User: How can a minibinder grip a surface where oily side chains lie among polar and charged ones, which are costly to pull away from water? The target is an inorganic diphosphatase from the Terrabacteria group.

Target: MSSFENNAFFWQKLDTLYLSSKLVIDRPRNTCHYKYSNMIYPVDYGYLNDTTGSDQAPIDVFKGSEKSNLVQAVVISADILKKDCEVKLLIGCNEEEEHDILEFLNQTEFQKAVLIRRGNDVPEWAVND

Starting binder: SLIPEPGKFKSKEEAIKEYSRILEELLKEAEKEKDEDKIRELKVDQYLAAFYLEYVTGGKYKDQKVKNLVEKAMEFVNQ

The predicted pose of the binder on its target:
Amino acid sequence: MSSFENNAFFWQKLDTLYLSSKLVIDRPRNTCHYKYSNMIYPVDYGYLNDTTGSDQAPIDVFKGSEKSNLVQAVVISADILKKDCEVKLLIGCNEEEEHDILEFLNQTEFQKAVLIRRGNDVPEWAVND
Amino acid sequence: SLIPEPGKFKSKEEAIKEYSRILEELLKEAEKEKDEDKIRELKVDQYLAAFYLEYVTGGKYKDQKVKNLVEKAMEFVNQ
């Protein structure tokens, strides 16, 4: 089996996107979602300025309570009302916060999300002997 | 700015030598630079070079100078 599944170099590129961009928090923890007032943000939520995600908008970030300069996880959402899939970065989120984010993103019938944690697989094409 | 991936070198030793040279130059350039945006770009490149050094060496450094360079570069991501 190829070593592509959870490639450490992928996570390094996410780190670069985060470290080279400015994080803007526009949905602080405990505020309501603009469309669904029952959806309360469990952590700070915002975006990386000067980045482009899948829908031409900046890359979204959930910013947890822990100090971190690395991307520790992502969530991938599928939304059949918006007809999109999005990748959102998790920065400084502990396990309780990760759980709360997944509950936040999974509470409706039309949107579901999975969480993928940082990996350190070594691609064969990058190995020197 | 693009830093070559480890697989572009003929050997581990050649990769370590070249990444060490690149990292030393990036650290020196950052000390002379005054533009905050350019300093950030240099530090991101320092992180990449140090990341490749950690990858190639497995975190085991025979040369203390190389280890010190990597630790200095990682300060950016470690606070």

Expert: It needs to cover the nonpolar groups while leaving polar ones wet or hydrogen bonded. All structures and binding effects here are computed rather than measured, and may be mistaken. Each variant is compared with the baseline, the best design so far.

User: What does Y55M+V77L+Q79D do?

Expert: The predicted effect is neutral, so the start remains the baseline. On binder helix 2, M55 keeps tyrosine's contacts with target F9 and V122 but loses A126. On helix 3, L77 adds packing against target L19, while terminal D79 only grazes the target. Gains and losses may cancel.

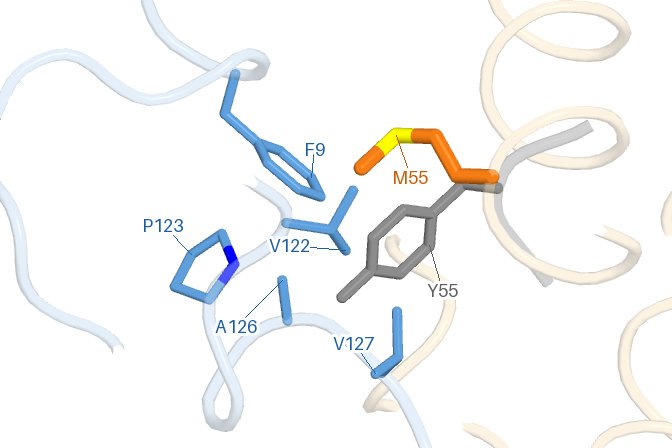
Y55M near target F9, V122 and A126, with the old side chain gray, the new one orange and target residues blue. Each close-up shows one of several predicted models, with close polar atoms joined by dashes; a bond that most other predictions lack is treated as absent in the text.

User: And F51W?

Expert: It is expected to be a weaker binder and is dropped. F51, on helix 2, rests against target A8, F9 and Q12. With tryptophan no reliable pose emerges, so the larger ring may not fit this version of the interface.

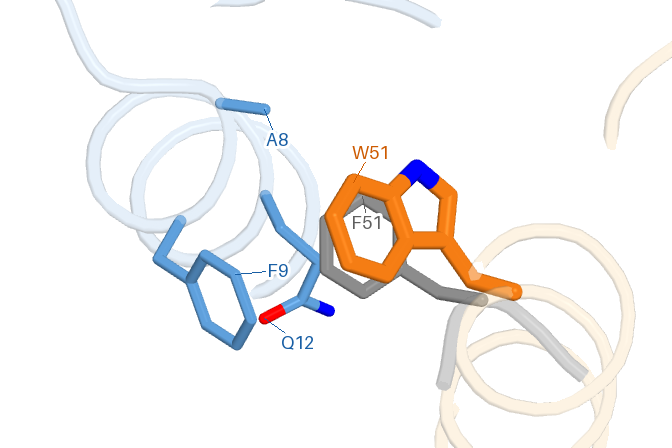
F51W beside target A8, F9 and Q12.

User: How does E5Q+G7A+Y52I fare?

Expert: It is far superior by the score and becomes the baseline. Binder loop positions 5 and 7 release target W125, and position 52 on helix 2 releases target F9. The pose shifts, shedding some other packing and bringing binder R40 against target L19 and S21, near the like-charged K22. Reseating may explain the gain, but no single substitution can be credited.

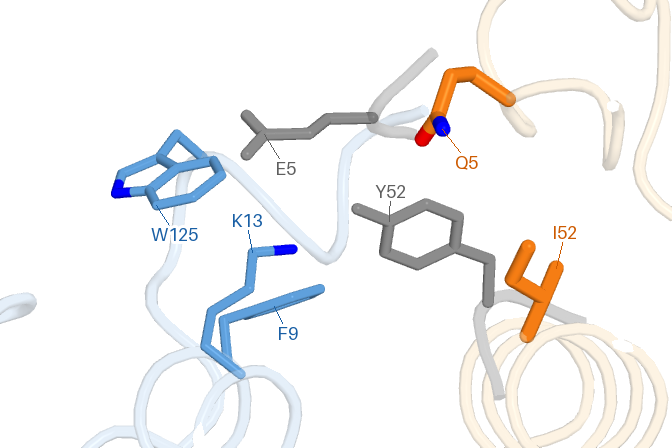
Y52I and E5Q with target F9, K13 and W125.

User: What about F51Y+Y55R+V77L?

Expert: The predicted effect is strongly negative, and the baseline stays. Binder F51 and Y55 both covered target F9, and Y55 hydrogen bonded to the target's A126 backbone. The variant has no dependable placement, perhaps because added polarity suits that greasy patch poorly.

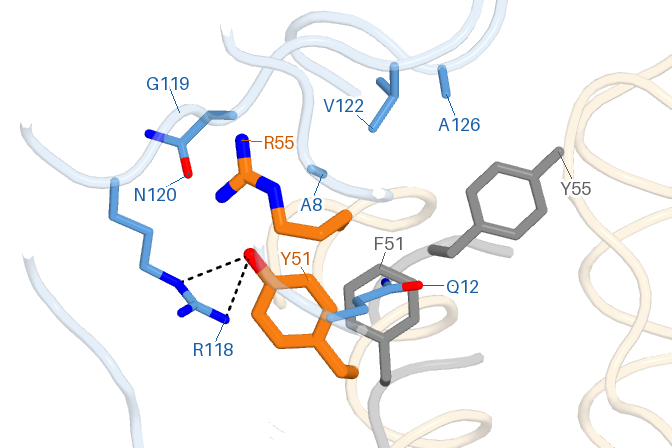
Y55R and F51Y with target A8, Q12, R118 and V122.

User: And E54D?

Expert: It is about level by the score and is not kept. Neither acid at this helix 2 position steadily touches the target.

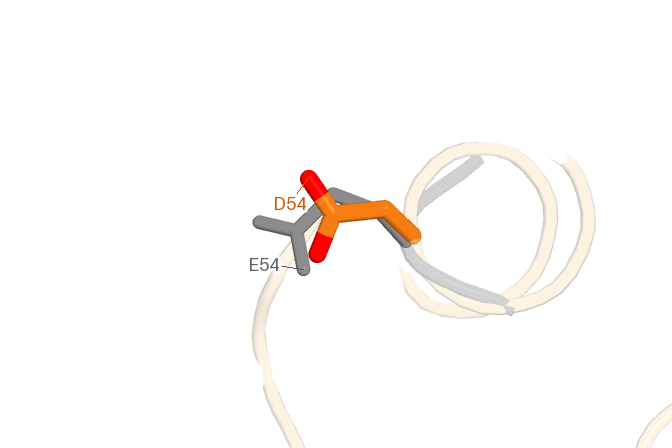
E54D, with no target residue close enough to draw.

User: What happens with Q5E+I22K+M74I?

Expert: Predicted binding is essentially unchanged, so the baseline holds. Binder positions 5 and 22, the latter on helix 1, make no lasting contact either way. On helix 3, I74 loses methionine's contact with target L70, which suggests that contact is dispensable.

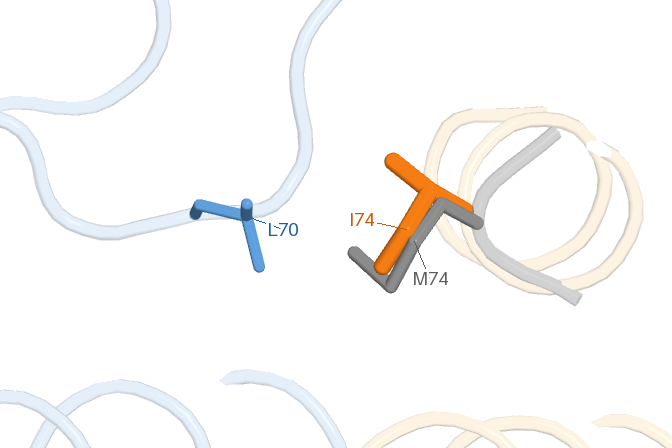
M74I near target L70.

User: And R40M+Y55R+M74D?

Expert: This variant is expected to be a much weaker binder and is discarded. It cannot be placed reliably. Binder R40 lay along target L19 through K22, while Y55 and M74 met nonpolar side chains. Putting charges at those two sites may hurt, though the substitutions cannot be separated.

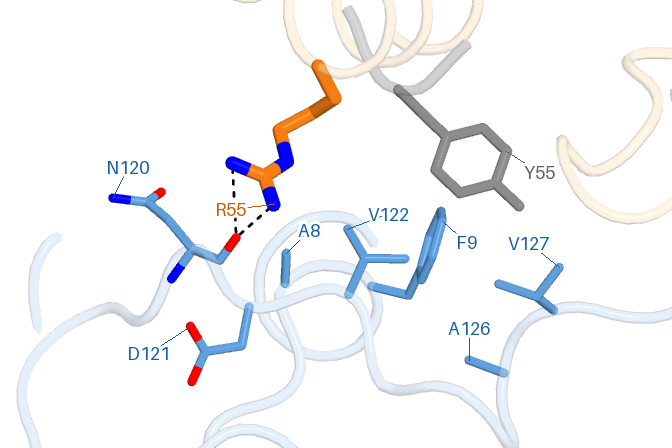
Y55R with target F9, V122 and A126.

User: What does F51W do on the present baseline?

Expert: The predicted effect is positive, and W51 is carried forward. It meets the same target A8, F9 and Q12 as phenylalanine, plausibly covering them more fully. The earlier pose shift may have made room for a ring that previously did harm.

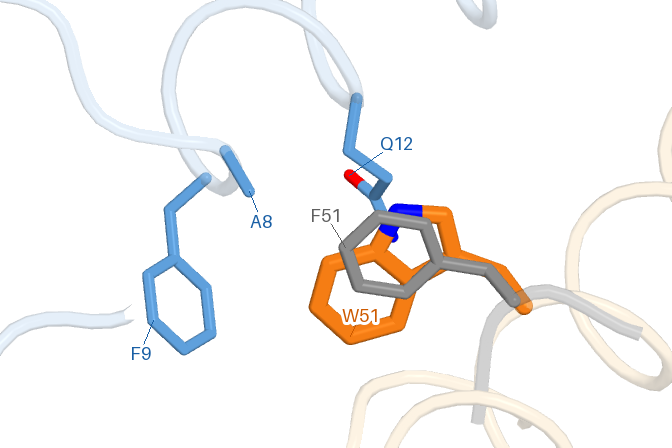
F51W against target A8, F9 and Q12.

User: How about Y47L?

Expert: It is far inferior by the score, so tyrosine stays. From helix 2, Y47 contacts target Q12, L19 and L70 and hydrogen bonds to D15. Leucine has neither the reach nor the hydroxyl, which probably explains why no convincing pose remains.

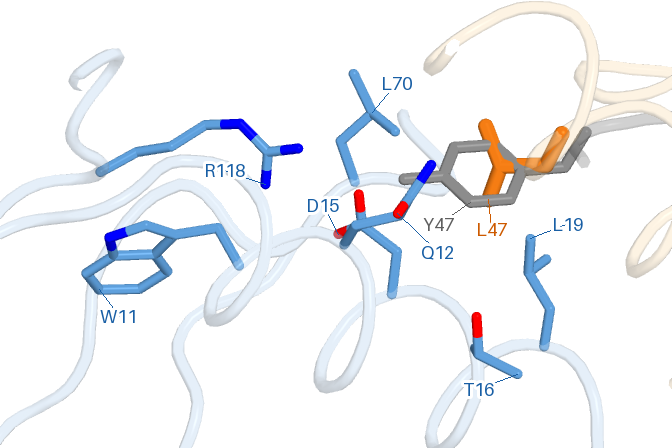
Y47L among target Q12, D15, L19 and L70.

User: And A50S+W51Y+V77L?

Expert: Much weaker binding is expected, and none is kept. Binder A50 had no steady contact, but W51 covered target F9 and V77 met target L19. The new pose is uncertain. Y51 and L77 also appeared together in an earlier setback, so either may contribute.

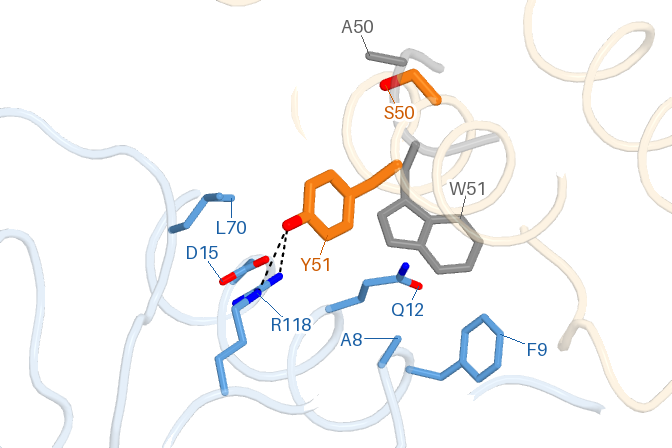
W51Y and A50S with target A8, F9, Q12 and D15.

User: What of Q5E+I22K+A50S+I52Y?

Expert: It is superior by the score and becomes the baseline, restoring the original E5 and Y52. Binder Y52 brushes target Q12, while the other three positions lack steady contacts before and after. The contacts do not explain the gain.

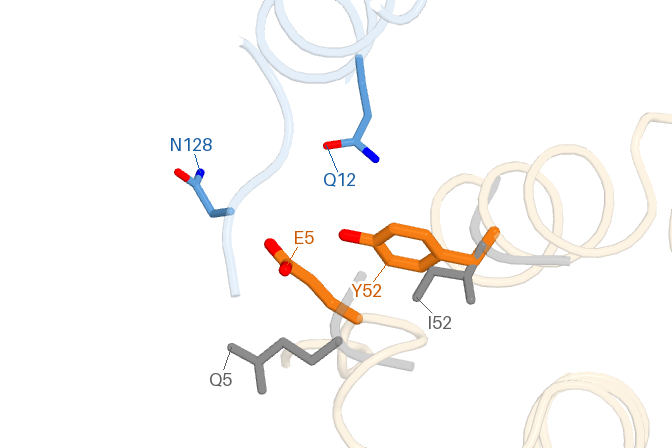
I52Y and Q5E with target Q12 and N128.

User: And N78V?

Expert: The predicted effect is sharply negative, so N78 remains. At the end of helix 3, it packs against target S68 and hydrogen bonds to the N69 backbone. Valine bonds to N69 only through its own backbone, and the binder's R40 and M74 lose target K22 and L70, respectively. A small polar side chain seems to suit this target loop.

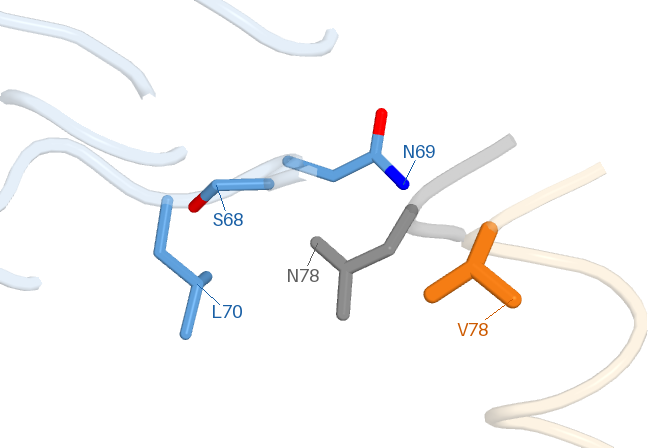
N78V beside target S68, N69 and L70.

User: How does R40E+K43R+V44E+L48F do?

Expert: By the score it is far inferior, and it is set aside. These helix 2 substitutions leave no trustworthy pose. Binder V44 sat against target L19 and S20, and binder L48 against target Q12. Burying a carboxylate, crowding in a ring or reversing the charge at 40 could each be costly.

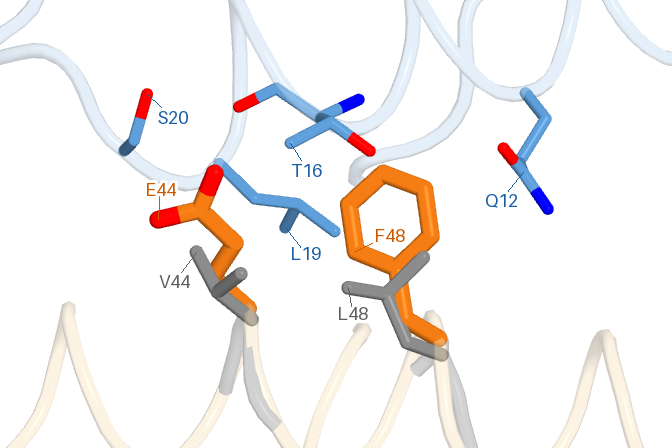
V44E and L48F, laid onto the earlier design's pose, with target Q12, T16, L19 and S20.

User: And Y47V+M74S+N78H?

Expert: It is expected to be a far weaker binder, leaving the baseline in place. Its position on the target is unresolved. It replaces the side chains that hydrogen bonded to target D15 and N69, both already sensitive to single substitutions.

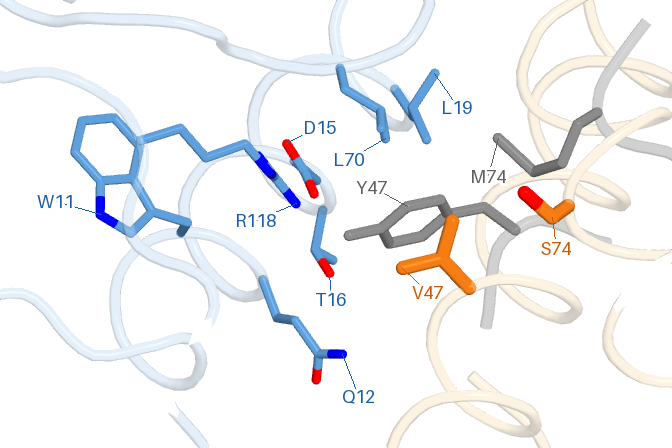
Y47V and M74S with target D15, L19 and L70.

User: What about A7L+V44M+N78L?

Expert: The predicted effect is large and negative, so it is dropped. Binder L7 gains target N128, and M44 trades target L19 for T16. L78 merely skims target N69, whose hydrogen bonds with binder positions 78 and 79 disappear. The new packing apparently cannot compensate.

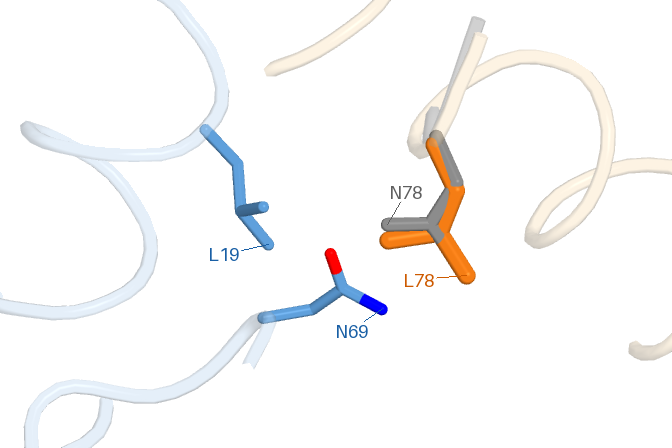
N78L near target L19 and N69, with the old binder laid onto the new pose.

User: And W51Y alone?

Expert: It is inferior by the score, and tryptophan stays. Tyrosine retains target Q12 but loses A8 and F9, while binder L48 and Y55 also shed contacts. The smaller, more polar ring probably covers this patch less well.

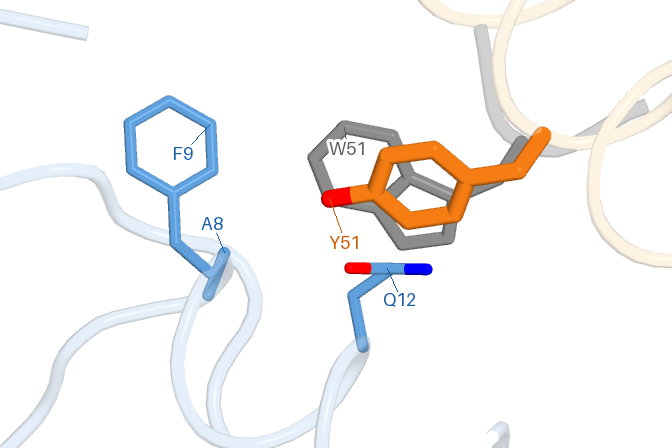
W51Y with target A8, F9 and Q12.

User: What does E54R+Y55L+M74D+E75D give?

Expert: A weaker binder is expected, so the baseline stands. L55 keeps target V122 but loses F9, D74 leaves target L70, and binder positions 54 and 75 remain unengaged. Lost nonpolar packing may outweigh a new hydrogen bond from binder Y52 to target Q12.

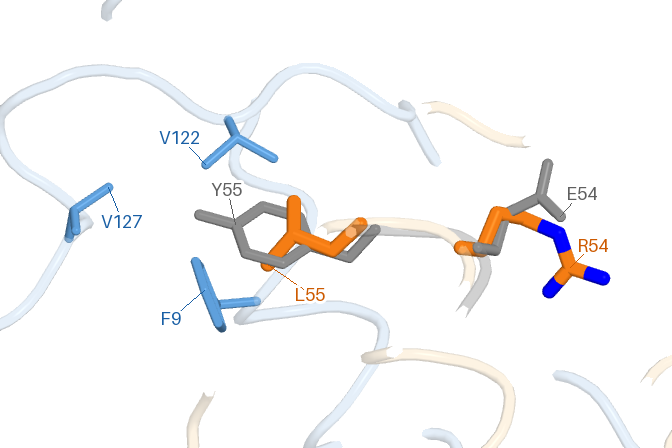
Y55L and E54R with target F9, V122 and V127.

User: And K43E?

Expert: It is far inferior by the score and is not kept. Lysine only grazed target L19 and N69, and glutamate makes no steady contact. Yet the pose shifts: binder E5 and Y52 reach target F9, while R40 leaves target S21 and K22. The charge reversal may act by reseating the whole binder.

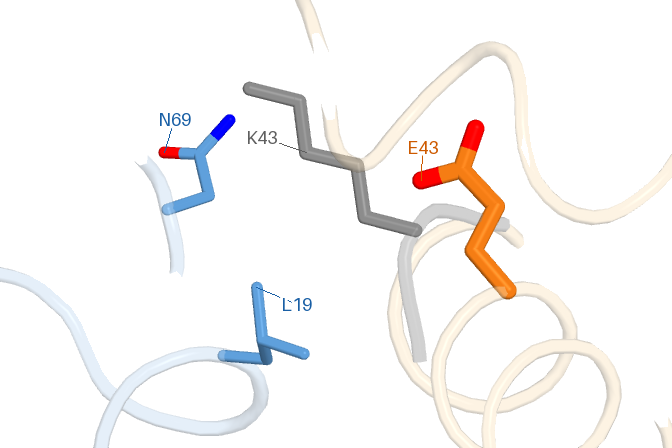
K43E near target L19 and N69.

User: How about R40W+Y52S+M74V+V77H?

Expert: The predicted effect is heavily negative, and the baseline is retained. No credible pose is found. Binder R40 followed target S20, S21 and K22, a polar stretch that may suit a rigid indole poorly. H77 also puts polarity where valine met target L19, so the cause is uncertain.

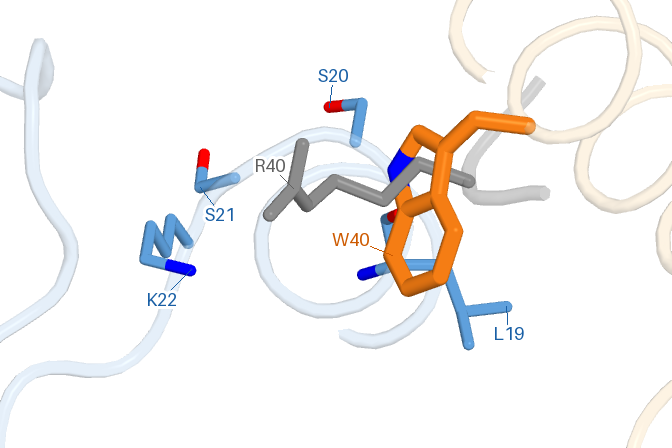
R40W beside target L19, S20, S21 and K22.

User: Which design is best overall, and what does this target want?

Expert: The best carries G7A+I22K+A50S+F51W and is expected to be a much stronger binder than the start, with a confidently modelled interface.

Final binder: SLIPEPAKFKSKEEAIKEYSRKLEELLKEAEKEKDEDKIRELKVDQYLASWYLEYVTGGKYKDQKVKNLVEKAMEFVNQ

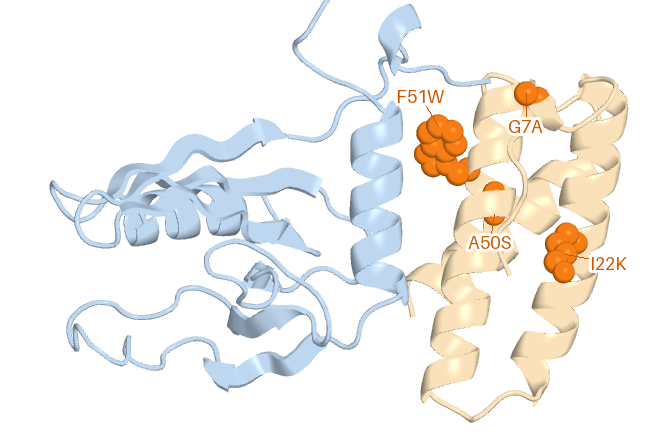
The final complex, with the target pale blue, the binder pale orange and side chains that differ from the start as orange spheres.

The predictions favor an interface carried by binder helix 2. Y47 pairs an aromatic ring with a hydrogen bond to target D15. W51 and Y55 cover the patch around target F9, although tryptophan helps only in a suitable background and methionine may serve at 55. V44 and L48 supply aliphatic packing, and the long R40 lies along target S20 to K22, though these three were never changed alone. On helix 3, V77 meets target L19, and the amide of N78 holds the target's N69 backbone.

They argue against aliphatic replacements at binder positions 47 and 78, tyrosine at 51 and an acid at 43. Less certainly, since the evidence comes from combined substitutions, they also disfavor charges at 44, 55 and 74.